# Mutating an antibody Fv against a bacterial tautomerase family protein

The starting design is an antibody Fv for which modelling finds no reliable placement on the target, a bacterial tautomerase family protein. All structures and effects on binding here are computed, not measured.

Target: MPHIAITMLPGRDMEKKKALARKLRAFVARELEVDALIVSVSVEDIPLDKWNESMARIPEGAILIPEQEKSEQGNGCKCCC

Starting design: VH: QVQLVQSGAEVKKPGSSVKVSCKASGGDFEDLRASWVRQAPGQGLEWMGWIILLEEKTNYAQKFQGRVIITADESSNTAYMELNSLKSEDTAVYYCAKIEIAGDSYTGRILSIYPAIWGQGTMVTVSS VL: DIVLTQTPLSLPVSLGDQASISCRSSQSLVGSDGNSYLHWYLQKPGQSPKLLIYKASDRASGVPDRFSGSGSGTDFTLKISRVEAEDLGVYFCSQGIGYKTITFGAGTKLELK

Predicted complex (target, then binder):
Amino acid sequence: MPHIAITMLPGRDMEKKKALARKLRAFVARELEVDALIVSVSVEDIPLDKWNESMARIPEGAILIPEQEKSEQGNGCKCCC
Amino acid sequence: QVQLVQSGAEVKKPGSSVKVSCKASGGDFEDLRASWVRQAPGQGLEWMGWIILLEEKTNYAQKFQGRVIITADESSNTAYMELNSLKSEDTAVYYCAKIEIAGDSYTGRILSIYPAIWGQGTMVTVSS
Amino acid sequence: DIVLTQTPLSLPVSLGDQASISCRSSQSLVGSDGNSYLHWYLQKPGQSPKLLIYKASDRASGVPDRFSGSGSGTDFTLKISRVEAEDLGVYFCSQGIGYKTITFGAGTKLELK
Repeated sequence: MPHIAITMLPGRDMEKKKALARKLRAFVARELEVDALIVSVSVEDIPLDKWNESMARIPEGAILIPEQEKSEQGNGCKCCC
Repeated sequence: QVQLVQSGAEVKKPGSSVKVSCKASGGDFEDLRASWVRQAPGQGLEWMGWIILLEEKTNYAQKFQGRVIITADESSNTAYMELNSLKSEDTAVYYCAKIEIAGDSYTGRILSIYPAIWGQGTMVTVSS
Repeated sequence: DIVLTQTPLSLPVSLGDQASISCRSSQSLVGSDGNSYLHWYLQKPGQSPKLLIYKASDRASGVPDRFSGSGSGTDFTLKISRVEAEDLGVYFCSQGIGYKTITFGAGTKLELK
């Protein structure tokens, strides 16, 4: 019964979130070799000003691939493109 | 009880293609897992391939790799098998079957698959 | 590929006889849970195959208890305690371990006399 919990910044509509969720369910079911019917996916929008608080709730050691810190040279956050 | 209803018999020329449909009724098709198996007259069962729609995965027998295309459409509860470049030795009854998964109930790992519910079969005759 | 070898290919019987059909696999069919994943089908004349036995010994829904499956690993047996007319047809063993390919044995024709 794997569950894939995704947090992201707001801005995507429900159809894009469902399409993403279906692709993630399929991928995880294949990689773990489990029935896709027992794989669930949630998508939660987190406002930017709550992002660090949201990330701090993840247990220590559970983040296996941390985000790469970007340089501030080009005017801070260039999260798009 | 789930039932599988296949499209009608077809007569084809060598070199042409055939596309057989398999519609599920009396059940939910969201977890479509279908296999195609053929049987030439007087012969045994020959597995062609399967599709597991929720995993977005297909697998084909080596003999049919490159000639067979198995697809499914969740909205119509229908699986399809297309066999290209037909030859006279492709004359057979073509079955679709709903696959059941067997495995470790504790971990959810899939250890085996097997055809459980079979369609009525579709005769495809290839002759010049 | 895993090859399944059935014996005999033809099995003449009288009604009421006990019948025994063997299936041998070229590779072990034991999953990581210790179960053997060998399945049996009956194809009656003019009909589609129907599942009889799955996981070596489990009867499918509606299958009479005169059918029993046994064996593990590479050697499997289907037994019919008292053959009835509706049991006539071709019996196939099958495997789908590792959910890669599905293979079938060549079949055993159960027929009168």

Numbering runs sequentially along each chain. Binder residues are labelled VH or VL, and unlabelled residues belong to the target. Each variant is compared with its parent, the best design so far.

## VH D to N at position 31 and E to Q at position 55

This variant ranks better and becomes the parent. The Fv now has a defined pose. VH N31 in CDR-H1 rests against L37. VH Q55 in CDR-H2 packs against A36, hydrogen-bonds to the V34 and A36 backbone, and bonds to R30 through its own backbone. Together, the neutral amides may suit a surface bearing acidic E33 and D35.

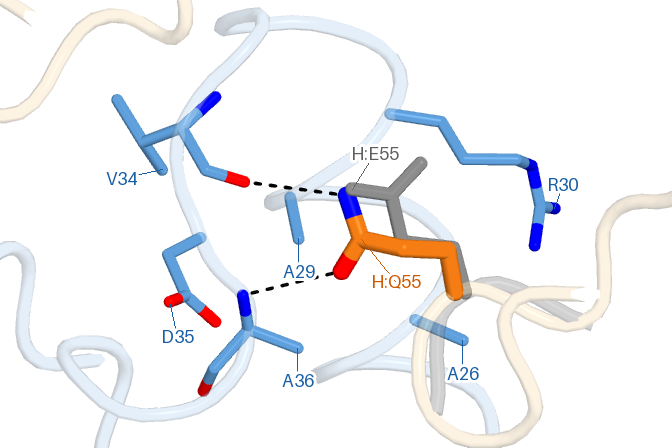
VH E to Q at position 55 beside R30, V34 and A36, with the old side chain gray, the new one orange and target residues blue. Each close-up shows one of several predicted models, with close polar atoms joined by dashes; only those that persist from model to model count as bonds in the text.

## VH R to P at position 33, I to V at 101 and T to S at 107; VL Y to L at 99

These mutations are predicted to destabilize the complex, and the pose becomes uncertain. In the parent, VH R33 in CDR-H1 forms a salt bridge with D35, which VH I101 in CDR-H3 also touches. Proline cannot supply that charge, a plausible cost among several changes.

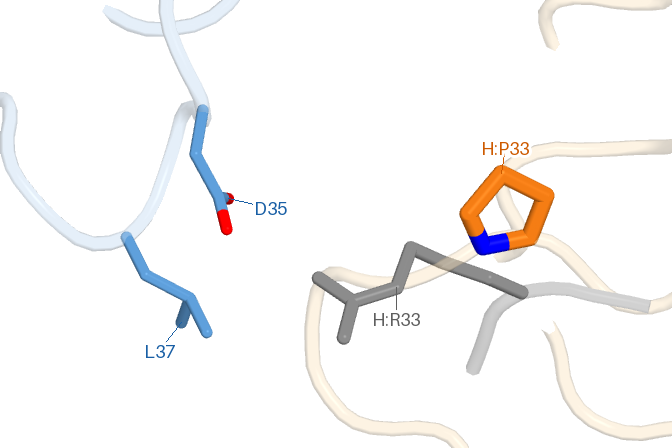
VH R to P at position 33 near D35 and L37, overlaid on the parent's pose.

## VH Y to W at position 106, G to F at 108 and I to V at 110; VL Y to G at 99

The variant ranks far worse, with no dependable pose. In the parent's CDR-H3, VH G108 skims E33 to D35 and I38, while VH I110 packs along E33 to D35 and pairs backbones with E33. Adding a ring and trimming the isoleucine may disturb this close fit.

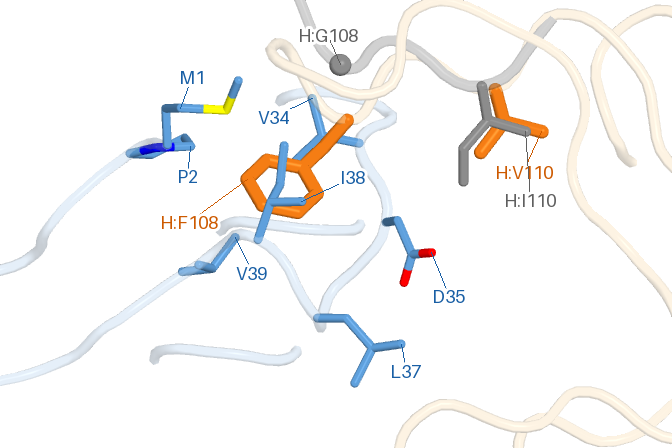
VH G to F at position 108 and I to V at 110 near V34, D35 and I38, overlaid on the parent's pose.

## VH Q to D at position 55; VL S to T at 57

Predicted binding is essentially unchanged, so the parent stays. VH D55 keeps the hydrogen bonds to R30 and A36, but loses the V34 bond and A36 packing and sits near the like-charged D35. New packing of VL Y99 against R30 and E33 may compensate. VL position 57, in CDR-L2, stays out of contact.

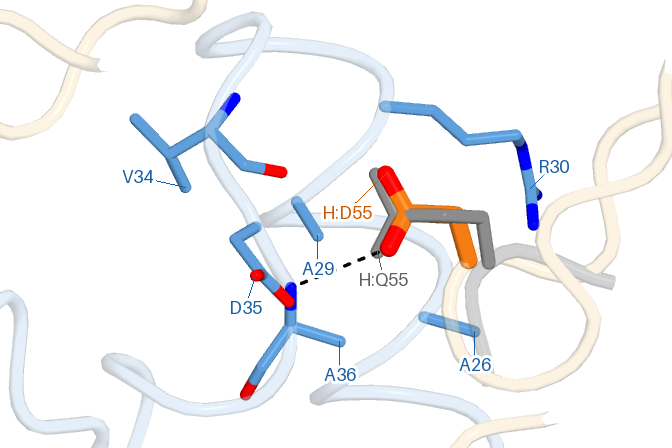
VH Q to D at position 55 beside R30, D35 and A36.

## VH T to S at position 107 and I to L at 110

This conservative pair ranks worse and leaves the pose unresolved. VH T107 only brushes V34 in the parent, whereas VH I110 lies against the target loop. Both mutations remove branching next to the backbone, which may help shape CDR-H3.

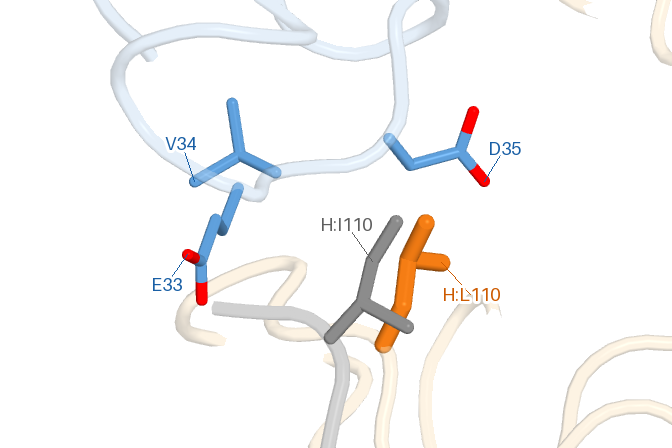
VH I to L at position 110 beside E33, V34 and D35.

## VH R to P at position 109; VL Y to F at 99

The pair is predicted to diminish binding, and no clear pose emerges. Proline removes the salt bridge from VH R109 to E33 and may constrain the backbone next to VH I110. VL Y99, in CDR-L3, has no persistent contact in this parent.

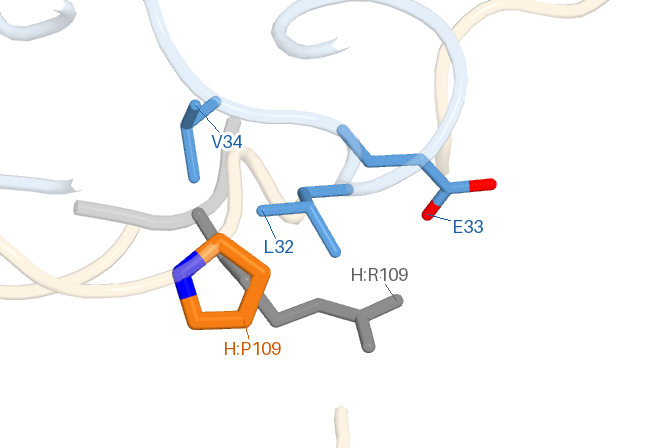
VH R to P at position 109 near L32, E33 and V34.

## VH Q to S at position 55, S to L at 105, R to P at 109 and I to V at 110

The result ranks far worse and cannot be placed reliably. Serine may be too short to reach the V34 and A36 backbone as VH Q55 does. Meanwhile, CDR-H3 loses its charge partner for E33 and part of its packing side chain.

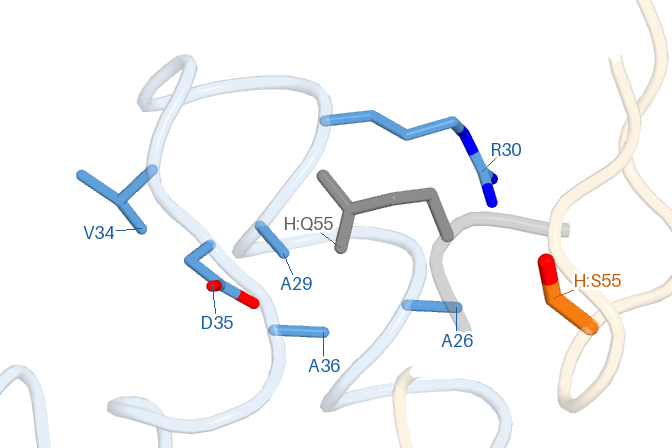
VH Q to S at position 55 near R30, V34 and A36, overlaid on the parent's pose.

## VH I to M at position 52 and Y to S at 106; VL S to T at 57 and G to K at 98

This set is predicted to stabilize the complex and is carried forward. None of these positions steadily touches the target, before or after. Elsewhere, VH L54 gains packing against R25 and VH I110 loses it against D35. The contacts do not clearly explain the gain.

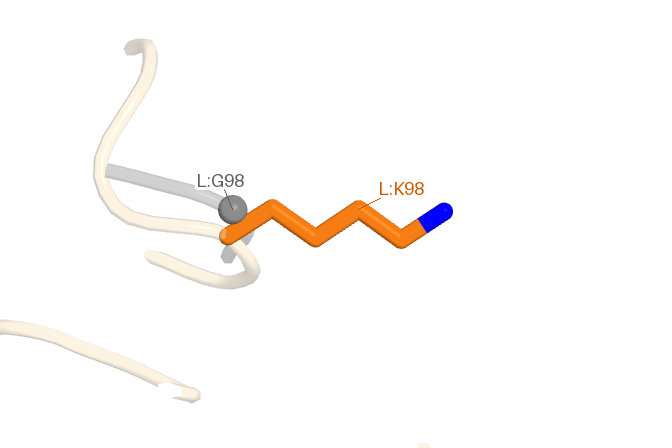
VL G to K at position 98, with no target residue near enough to draw.

## VH T to D at position 107, R to Y at 109 and I to L at 110; VL Y to D at 99

The variant ranks worse than its new parent. VH L110 retains the backbone bond to E33 and packing against V34, but no longer packs against E33. VH Y109 only grazes the loop, as arginine does in this parent. Both aspartates lose their predecessors' light contacts, perhaps repelled by the acidic loop.

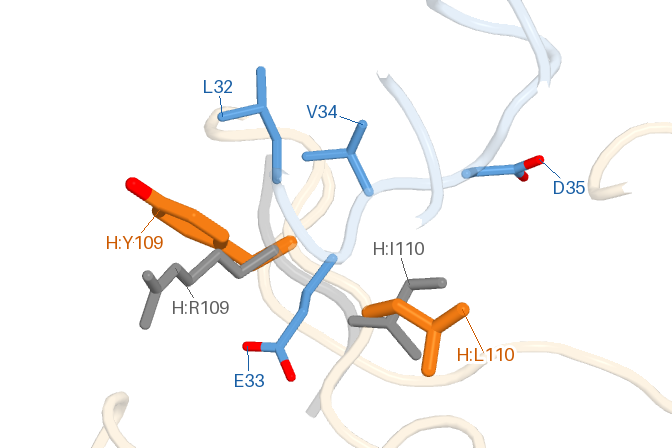
VH I to L at position 110 and R to Y at 109 beside E33 and V34.

## VH L to I at position 54, G to L at 108, R to G at 109 and I to V at 110

Predicted binding diminishes. VH I54 trades packing against R25 and L37 for A36, which VH Q55 stops packing against. VH L108 reaches M1 and I38, and VH V110 preserves the parent's contacts. The CDR-H2 rearrangement may outweigh the added packing.

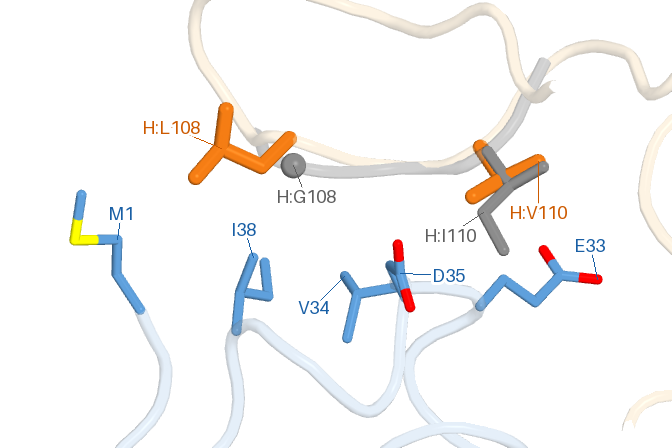
VH I to V at position 110 and G to L at 108 near M1, E33, V34 and I38.

## VH K to D at position 57; VL I to L at 97

These mutations are predicted to boost binding and join the parent. VH position 57, in CDR-H2, packs against R30 either way, but aspartate offers a complementary charge, a likely benefit even without a modelled salt bridge. VL L97 stays clear of the target, while VH I110 regains packing against D35.

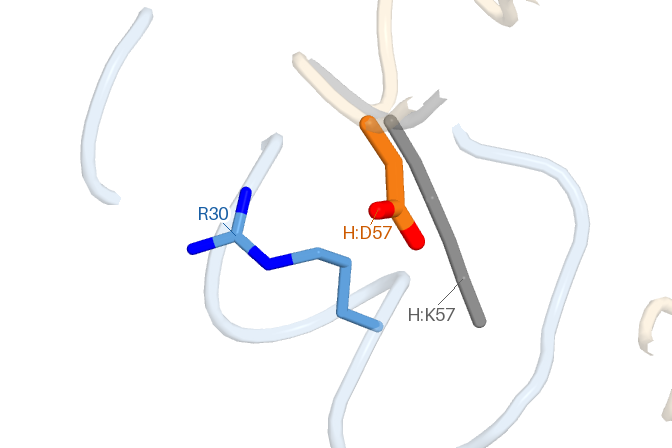
VH K to D at position 57 beside R30.

## VH N to Y at position 31, L to F at 54 and I to D at 110; VL Y to W at 99

This combination ranks far worse and loses its defined pose. VH N31 and VH L54 both touch L37 in the parent, so two rings may crowd it. Aspartate at VH position 110 would put negative charge beside E33 and D35, and tryptophan enlarges VL Y99, which now packs against E33.

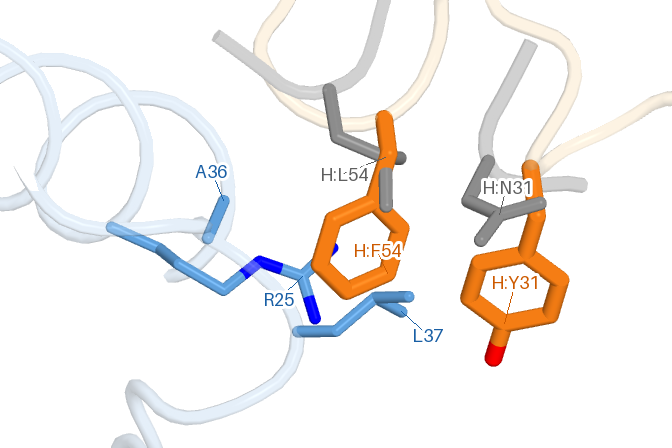
VH L to F at position 54 and N to Y at 31 near R25, A36 and L37.

## VH D to T at position 28, Q to N at 55, G to S at 103 and R to K at 109

The variant ranks better and replaces the parent. VH K109 packs against E33 and forms a salt bridge, where arginine had been only grazing it. VH N55 keeps glutamine's hydrogen bonds and A36 packing, though not its packing against A29 and R30. VH N31 gains a hydrogen bond to D35, VH E30 meets L37, and VH I110 releases D35. VH T28 and VH S103 make no lasting contact. The new polar contacts plausibly help, but no mutation is isolated.

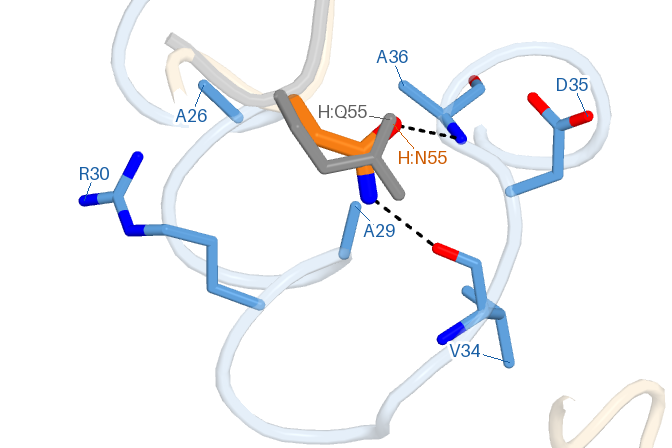
VH Q to N at position 55 beside R30, V34 and A36.

## VH N to G at position 31, R to A at 33, N to W at 55 and G to Y at 108

These changes are predicted to destabilize the complex greatly. D35 loses its hydrogen bond from VH N31, its salt bridge with VH R33 and its packing with VH I101. VH W55 packs broadly but drops the A36 hydrogen bond, and VH Y108 reaches M1 and I38. Extra bulk appears to be a poor substitute for polar partners.

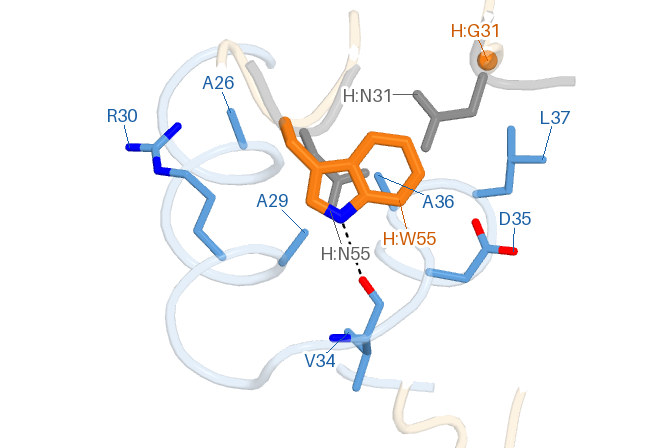
VH N to W at position 55 and N to G at 31 near R30, D35, A36 and L37.

## VH D to S at position 57; VL Y to R at 99

This variant ranks worse. VH S57 only brushes R30, giving up aspartate's packing and charge. VL R99 loses tyrosine's packing against E33 and forms no salt bridge in return, perhaps because R30 is also close.

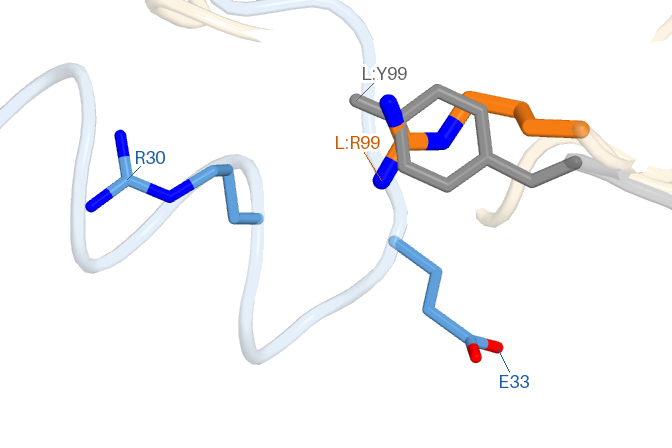
VL Y to R at position 99 near R30 and E33.

## The final design

The best design comes from the variant introducing VH K109. It carries VH T28, N31, M52, N55, D57, S103, S106 and K109, plus VL T57, L97 and K98. It ranks far better than the start, with moderate confidence in its predicted interface.

Final design: VH: QVQLVQSGAEVKKPGSSVKVSCKASGGTFENLRASWVRQAPGQGLEWMGWIMLLNEDTNYAQKFQGRVIITADESSNTAYMELNSLKSEDTAVYYCAKIEIASDSSTGKILSIYPAIWGQGTMVTVSS VL: DIVLTQTPLSLPVSLGDQASISCRSSQSLVGSDGNSYLHWYLQKPGQSPKLLIYKATDRASGVPDRFSGSGSGTDFTLKISRVEAEDLGVYFCSQGLKYKTITFGAGTKLELK

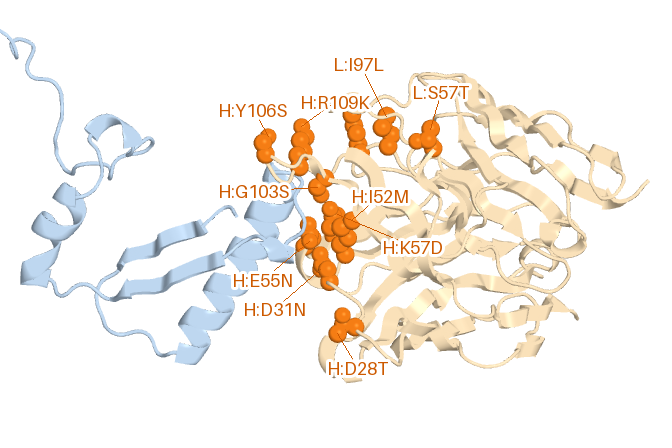
The final complex, with the target pale blue, the binder pale orange and side chains that differ from the start as orange spheres.

## What this target wants from a binder

The predictions favor gripping the E33 to D35 loop and its flanking helices, mainly through VH. The acidic residues want positive or polar partners: VH R33 and VH N31 for D35, and VH K109 for E33. At VH position 55, an amide suits the exposed V34 and A36 backbone, although aspartate is tolerated. VH D57 complements R30.

Favored packing comes from VH I110 on E33 and V34, VH I101 on D35, VH L54 on R25 and VL Y99 on E33, with VH E30 on L37 and VH E56 on A26.

The predictions argue against bulk at VH position 108, proline at VH positions 33 or 109, and replacing VH I110 or VL Y99, even conservatively. Because every variant combines mutations, these preferences are inferred from patterns across variants.